Side-chain replacements in a nanobody against RelE

The target was the bacterial addiction module toxin RelE: MDDIVLKPVEWVGSSRADLKRFPDPVKDHMGFAIYQAQAGLTHRDAKPLKGFGSGMLEVVSRHDGNTFRAVYTVRLETAVYVLHAFQKKARRGTATPKKELDLIRQRLKAAERHHRNELEGGKGT

The starting nanobody, numbered sequentially along its chain, was: QLQLVESGGGLVQAGGSMRLSCAASRNVIDIEVGWHRQAPGKQRELVAKIVGTSTGYADSVKGRFTISRDNTKNTVYLQMNSLKVEDTAVYYCAASRPQLDDEYWGQGTQVTVSS

Here is the predicted structure of the unmutated complex.
């Protein structure tokens, strides 16, 4: 079938396993957003993640009174890096908890390191 | 969890038309749905796919087959025109999330094109 060339997806840490546990409609929504990013497009529900600079995107999906979030970056040219996927139960405030933001920062650093290694042909020792 | 049921197959003369239906147990606008076919003694091949507003076709069916989706009925269609004997196969509907390695398959429907 078609020869469409898509950017690969790089899953950081447990992000793939975490996303796979979500309800099917949530996985459809987020999978399609990632597909669009692989094609160089931006899903209509993908919004810039505040405080992280350009190319950092968040998709929010709601299902059965629960809120699910996926964060990925298109900033790194070799791949779409999926950094974190998590559920946020309803409570006061709508802000992302600090622990989730800290994990996103940690995984962004890991993604940047992986990207550098890919550009340099994975040279190590 | 996602269930797919094909219908609409049968016997048709070469040059004729037929429409296959794939009824899904929920909305499939955000998941890739494809029609595959397997002729006797041959490997299964992807014929057409749809995800969002994007569609794709195998070279062997371009211009003759059209894939579409009715979101109000959770149904994906394959309109097959100018049928040839070599289109004879079991046609399967499949849904996938390639990023997550998820696949769901229907049971298949037989299409037989007689000369």
């Amino acid at each position: 079938m078609d020869d469409i060339v898509l950017k690969p997806v790089e899953w950081v840490g447990s992000s793939r396993a975490d996303l796979k546990r979500f309800p099917d409609p949530v996985k459809d929504h987020m999978g399609f957003a990632i597909y669009q990013a692989q094609a160089g497009l931006t899903h209509r529900d993908a919004k810039p993640l505040k405080g992280f600079g350009s190319g950092m995107l968040e998709v929010v999906s709601r299902h059965d009174g629960n809120t699910f979030r996926a964060v990925y970056t298109v900033r790194l040219e070799t791949a779409v890096y999926v950094l974190h996927a998590f559920q946020k139960k309803a409570r006061r405030g709508t802000a992302t908890p600090k622990k989730e933001l800290d994990l996103i920062r940690q995984r962004l650093k890991a993604a940047e390191r992986h990207h550098r290694n890919e550009l340099e042909g994975g040279k190590g020792t | 969890q996602l269930q797919l049921v094909e219908s609409g197959g049968g016997l048709v003369q070469a040059g004729g038309s037929m429409r296959l239906s794939c009824a899904a147990s929920r909305n499939v606008i955000d998941i890739e749905v494809g029609w595959h076919r397997q002729a006797p003694g041959k490997q299964r091949e992807l014929v057409a796919k749809i995800v969002g507003t994007s569609t794709g076709y195998a070279d062997s069916v371009k211009g003759r087959f059209t894939i579409s989706r009715d979101n109000t009925k959770n149904t994906v269609y394959l309109q097959m025109n100018s049928l040839k004997v070599e289109d004879t196969a079991v046609y399967y509907c499949a849904a996938s999330r390639p990023q997550l390695d998820d696949e769901y398959w229907g049971q298949g429907t037989q299409v037989t094109v007689s000369s």

Nothing here was measured: all structures and outcomes are computed predictions.

1. The first mutant was Y57S+D102Q. In the starting nanobody, the first incumbent, Tyr57 of CDR2 grazed target Met1 and Asp2, while Asp102 of CDR3 formed salt bridges with target Lys20 and Lys27. Basically, the pair pushed predicted binding downward. Ser57 only brushed Met1, and Gln102 rested against Lys27 without a charge to pair with it. Binder Asp101 picked up Lys20, but binder Arg97 lost its bridge to target Asp24. Poorer charge pairing was a plausible cause, though neither replacement was tested alone.

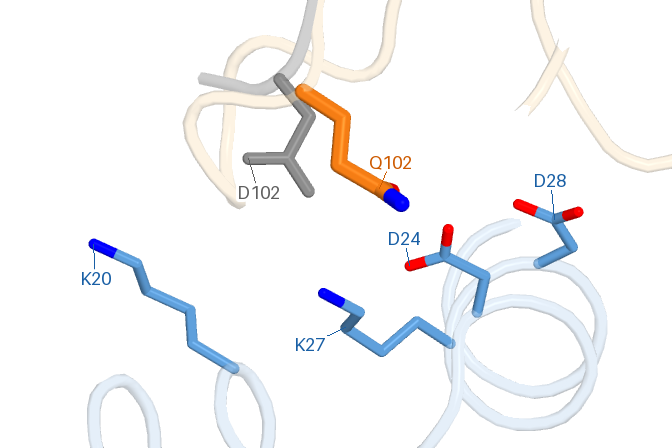
D102Q is shown with target Lys20, Asp24, Lys27 and Asp28, with the old side chain gray, the new one orange and the target's residues blue. Only one of the repeated predictions is pictured each time, with dashes for its possible hydrogen bonds; only those that persist from model to model count as bonds in the text.

2. G56E+R97Y changed CDR2 Gly56, which skimmed target Met1 and Asp2, and CDR3 Arg97, which bridged target Asp24 and Asp28 while lying against the like-charged Lys27. The complex was predicted to hold far less tightly than the incumbent's. The mutant could not be placed reliably, so its contacts were unknown. Removing a positive charge from two acidic partners probably hurt, but the glycine replacement could also have contributed.

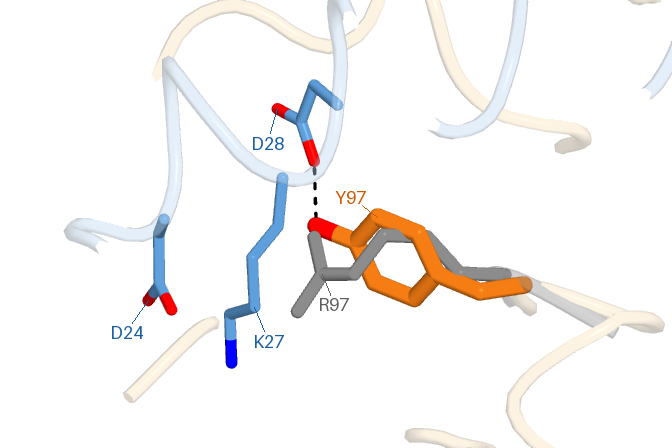
R97Y is shown with target Asp24, Lys27 and Asp28.

3. D30N altered a CDR1 aspartate that lay against target Asp28, His29 and Phe32. In this mutant, predicted recognition of the target was about equal to the incumbent's, and the incumbent stayed. Asn30 kept the contacts with Asp28 and Phe32. Binder Gln1 gained a backbone hydrogen bond to target Asp24, while binder Asp102 lost its bridge to target Lys20. Asparagine is nearly the same shape as aspartate, so the result suggested that the charge at position 30 was dispensable.

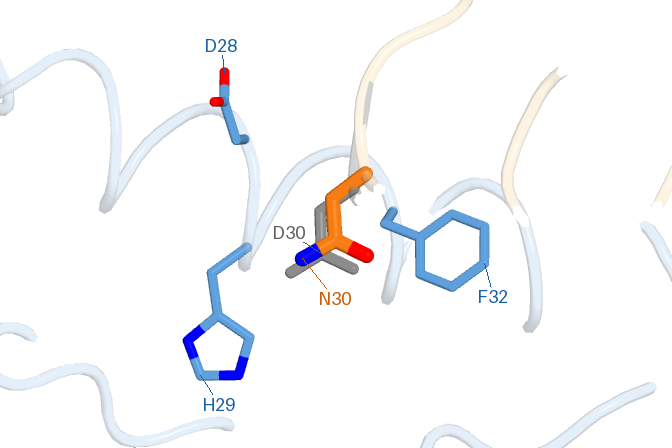
D30N appears beside target Asp28, His29 and Phe32.

4. D30M+R97Y replaced both the aspartate lying on target Asp28, His29 and Phe32 and the arginine paired with target Asp24 and Asp28. For this mutant, the computed strength of binding shrank sharply. No trustworthy arrangement of the complex emerged. The resemblance to mutant 2 pointed toward their shared R97Y and left the effect of methionine unresolved.

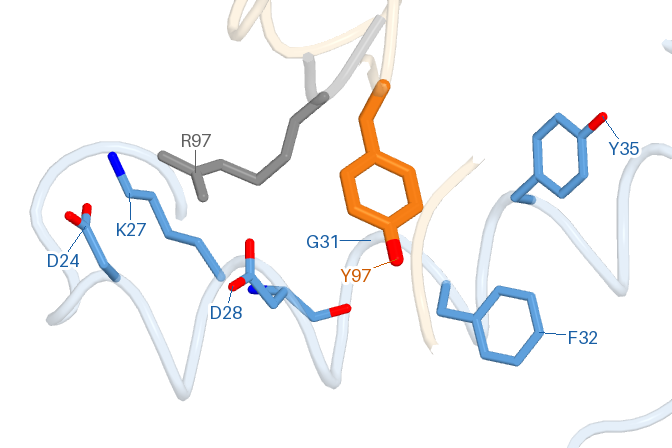
R97Y appears among target Asp24, Lys27, Asp28, Gly31, Phe32 and Tyr35.

5. R97Q+L100Q changed two CDR3 residues. Arg97 bridged target Asp24 and Asp28, while Leu100 nestled against target Trp11, Leu19, Lys20 and Lys27 and made a backbone hydrogen bond to Lys20. Per the prediction, the pair appeared to compromise binding. Gln97 hydrogen-bonded to the backbone of Asp28 and met target Gly31, but Gln100 scarcely reached Lys27, and binder Asp102 lost both salt bridges. Glutamine presumably supplied neither arginine's charge nor leucine's hydrophobic surface, although the two costs could not be separated.

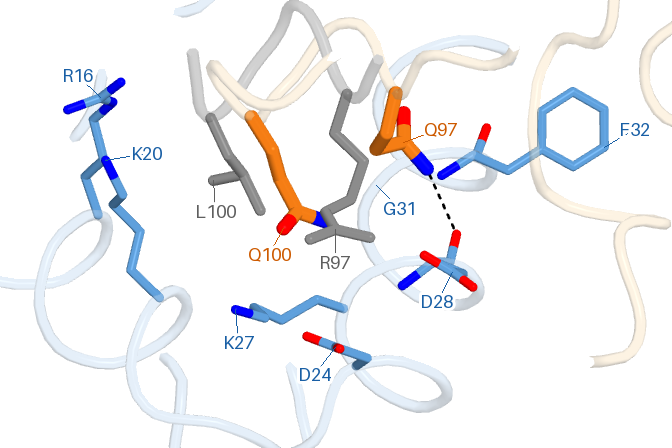
R97Q+L100Q is shown with target Arg16, Lys20, Asp24, Lys27, Asp28, Gly31 and Phe32.

6. Y57F+R97Y removed the hydroxyl from Tyr57, at the edge of target Met1 and Asp2, and replaced the arginine that bridged target Asp24 and Asp28. The mutant's modelled grip was much looser than the incumbent's. Its position on the target was uncertain. R97Y had now fared equally badly with three different companions, this one conservative, which made it the likely cause.

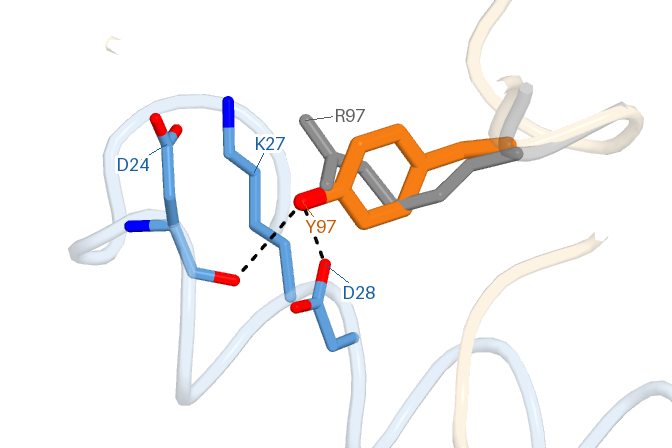
R97Y is drawn next to target Asp24, Lys27 and Asp28.

7. R26Q replaced a CDR1 arginine that leaned on target Asp24 and formed a salt bridge with target Asp28. Basically, this single replacement pushed predicted binding steeply downward. The calculation gave no dependable binding geometry. Glutamine is polar but shorter and uncharged, so the acidic patch on this target helix seemed to need a positive partner at position 26 as well as at 97.

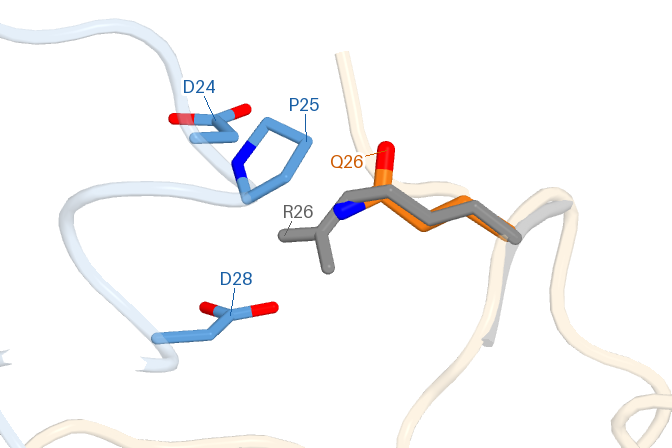
R26Q, laid onto the earlier design's pose, is shown with target Asp24, Pro25 and Asp28.

8. D30G removed the side chain that contacted target Asp28, His29 and Phe32. The resulting complex was predicted to hold less tightly than the incumbent's. Gly30 made only glancing contact with Asp28 and Phe32, and binder Asp102 lost both lysine bridges. Set beside the tolerated asparagine, glycine suggested that position 30 needed some bulk against the helix, or that extra flexibility unsettled the loop.

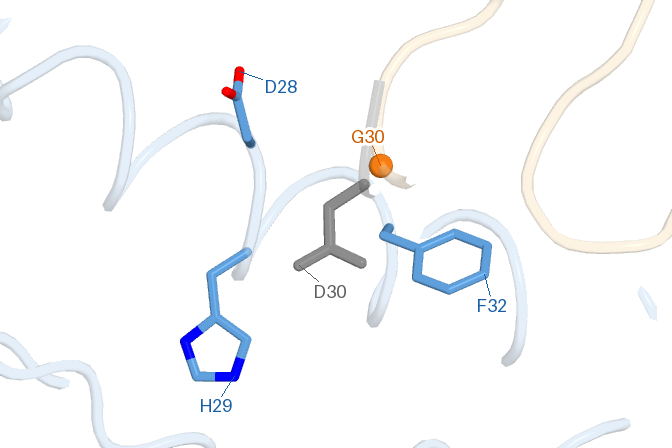
D30G is drawn with target Asp28, His29 and Phe32.

9. G52L+L100D changed CDR2 Gly52, which just reached target Phe32, and Leu100, which sat against target Trp11, Leu19, Lys20 and Lys27. Predicted recognition of the target was far poorer than with the incumbent. Leu52 did settle against Phe32, but Asp100 lost the leucine's contacts and merely grazed target Arg16. Binder Gln99 gave up its hydrogen bond to target Gln38 and met Trp11 and Leu19. A carboxylate is costly to bury against hydrophobic groups, which would fit the similar retreat of Gln100 in mutant 5, although a penalty from Leu52 could not be excluded.

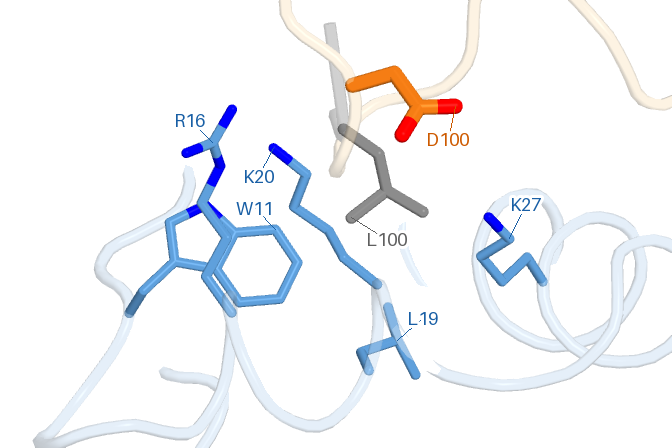
L100D is shown among target Trp11, Arg16, Leu19, Lys20 and Lys27.

10. A58L enlarged a CDR2 alanine in faint contact with target Met1. For this mutant, the expected strength of binding persisted at about the same level, and the replacement was not kept. Leu58 still only brushed Met1. The added hydrophobic surface apparently found little to cover at this edge of the interface.

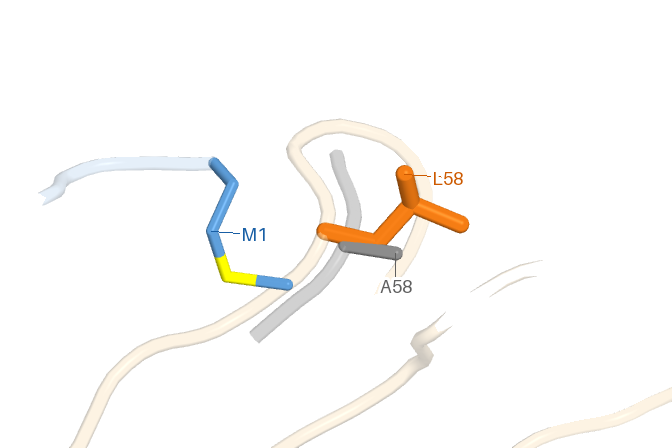
A58L appears beside target Met1.

11. R26E+Y104L reversed the charge of Arg26, which touched target Asp24 and bridged Asp28, and replaced CDR3 Tyr104, which skimmed Asp24. Per the calculation, the pair appeared to compromise binding severely. The complex could not be modelled with confidence. Glutamate would probably be repelled by the two aspartates, and the large loss with R26Q alone suggested that position 26 could account for the result without any contribution from Y104L.

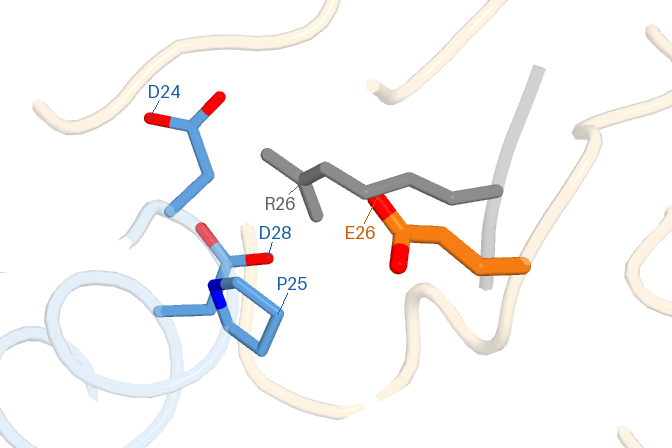
R26E is shown with target Asp24, Pro25 and Asp28.

12. R26K exchanged the arginine on target Asp24 and Asp28 for another positive residue. The mutant's predicted grip was looser than the incumbent's, though the loss was smaller than with glutamine. Lys26 preserved the bridge to Asp28 but no longer lay against Asp24, and binder Asp102 lost its bridge to target Lys20. Charge therefore seemed to do part of the work, with arginine's longer reach and broad, flat guanidinium group perhaps supplying the rest.

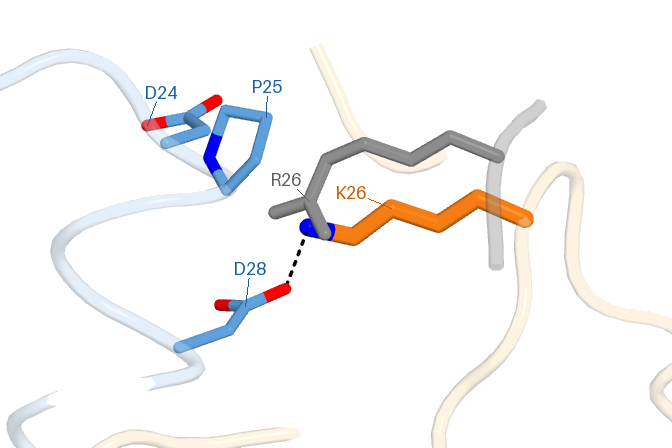
R26K is drawn beside target Asp24, Pro25 and Asp28.

13. R97E reversed the charge of the arginine that bridged target Asp24 and Asp28 next to target Lys27. Basically, it drove computed binding far downward. No reliable placement was found. Glutamate might in principle have paired with Lys27, but facing two aspartates likely outweighed any such benefit. Every mutant lacking Arg97 had fallen behind, consistent with a need for positive charge there.

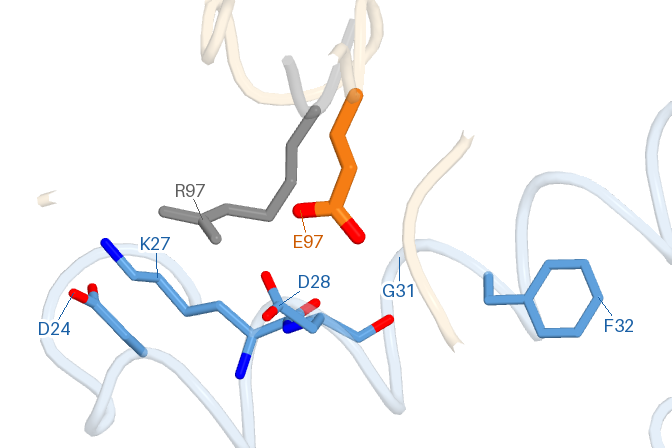
R97E appears with target Asp24, Lys27, Asp28, Gly31 and Phe32.

14. Q99V replaced a CDR3 glutamine that hydrogen-bonded to target Gln38. The complex was predicted to hold more tightly than the incumbent's, and this mutant became the new incumbent. Val99 fitted against target Trp11, Gly31, Ile34 and Tyr35. Binder Pro98 gained contact with Tyr35 and binder Arg97 pressed against target Asp28, although binder Leu100 let go of target Lys20. Covering a hydrophobic patch between strand and helix with a compact, branched side chain was probably worth more than a hydrogen bond for which water could compete.

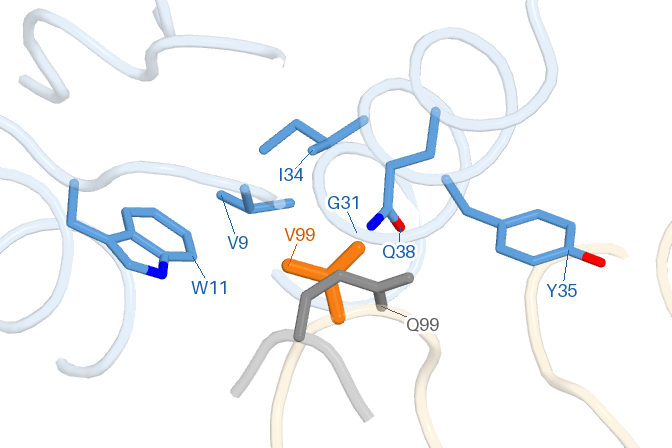
Q99V is shown among target Val9, Trp11, Gly31, Ile34, Tyr35 and Gln38.

15. I31L+S96I was made on the Q99V incumbent, where CDR1 Ile31 rested on target Asp28 and CDR3 Ser96 had no lasting target contact. Predicted recognition improved over the incumbent's, and both replacements were carried forward. Leu31 still rested on Asp28, and Ile96 likewise made no consistent contact, so the contacts did not explain the gain. Better packing within the nanobody's loops was one possibility, but neither replacement could be credited individually.

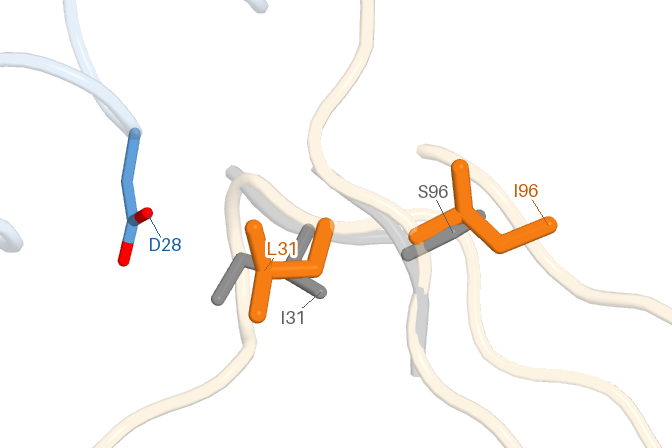
I31L+S96I is drawn with target Asp28.

16. Y57M replaced the CDR2 tyrosine, which in the updated incumbent only grazed target Met1. For this mutant, the modelled strength of binding stayed about the same, and tyrosine was retained. Met57 made similarly faint contact with that residue. Position 57 seemed too peripheral for an exchange between two large side chains to matter much.

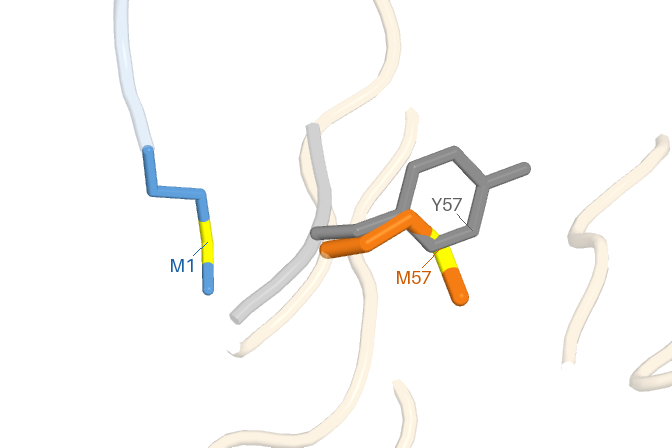
Y57M appears next to target Met1.

The best design overall was mutant 15, which carried I31L+S96I+Q99V, had a confidently modelled interface and was predicted to bind far better than the start: QLQLVESGGGLVQAGGSMRLSCAASRNVIDLEVGWHRQAPGKQRELVAKIVGTSTGYADSVKGRFTISRDNTKNTVYLQMNSLKVEDTAVYYCAAIRPVLDDEYWGQGTQVTVSS

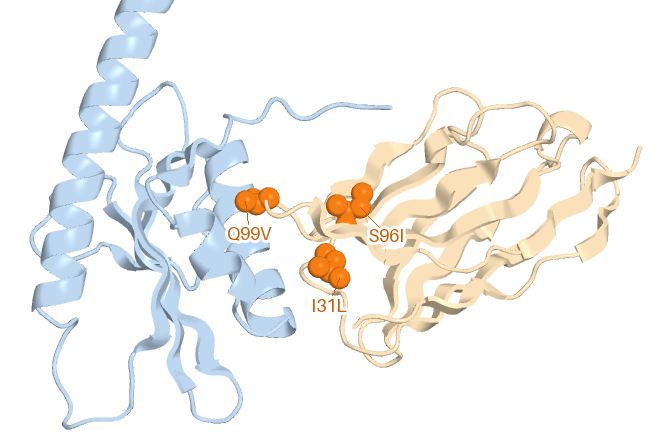
The whole final complex is shown with the target pale blue, the binder pale orange and the side chains that differ from the start as orange spheres.

Taken together, the predictions favored a binder that met RelE's acidic patch with positive charge and its neighboring nonpolar surface with hydrophobic side chains. Target Asp24 and Asp28 were best served by arginines at binder positions 26 and 97, with lysine only a partial substitute at 26. The nonpolar surface favored valine at 99, against target Val9, Trp11, Gly31, Ile34 and Tyr35, and leucine at 100, against target Trp11, Leu19 and Lys27. Binder Val51 and Pro98 extended that cover over target Phe32 and Tyr35.

Around this core, the predictions favored aspartate or asparagine at binder position 30, Leu31 and Ile96 as a pair and, more tentatively, an acidic residue at 102 near the target's lysines. The single replacements at 57 and 58 offered little. The changes to avoid, by these predictions, were neutralizing or reversing either arginine, stripping position 30 to glycine and, on the evidence of double mutants only, putting a polar or charged side chain at 100.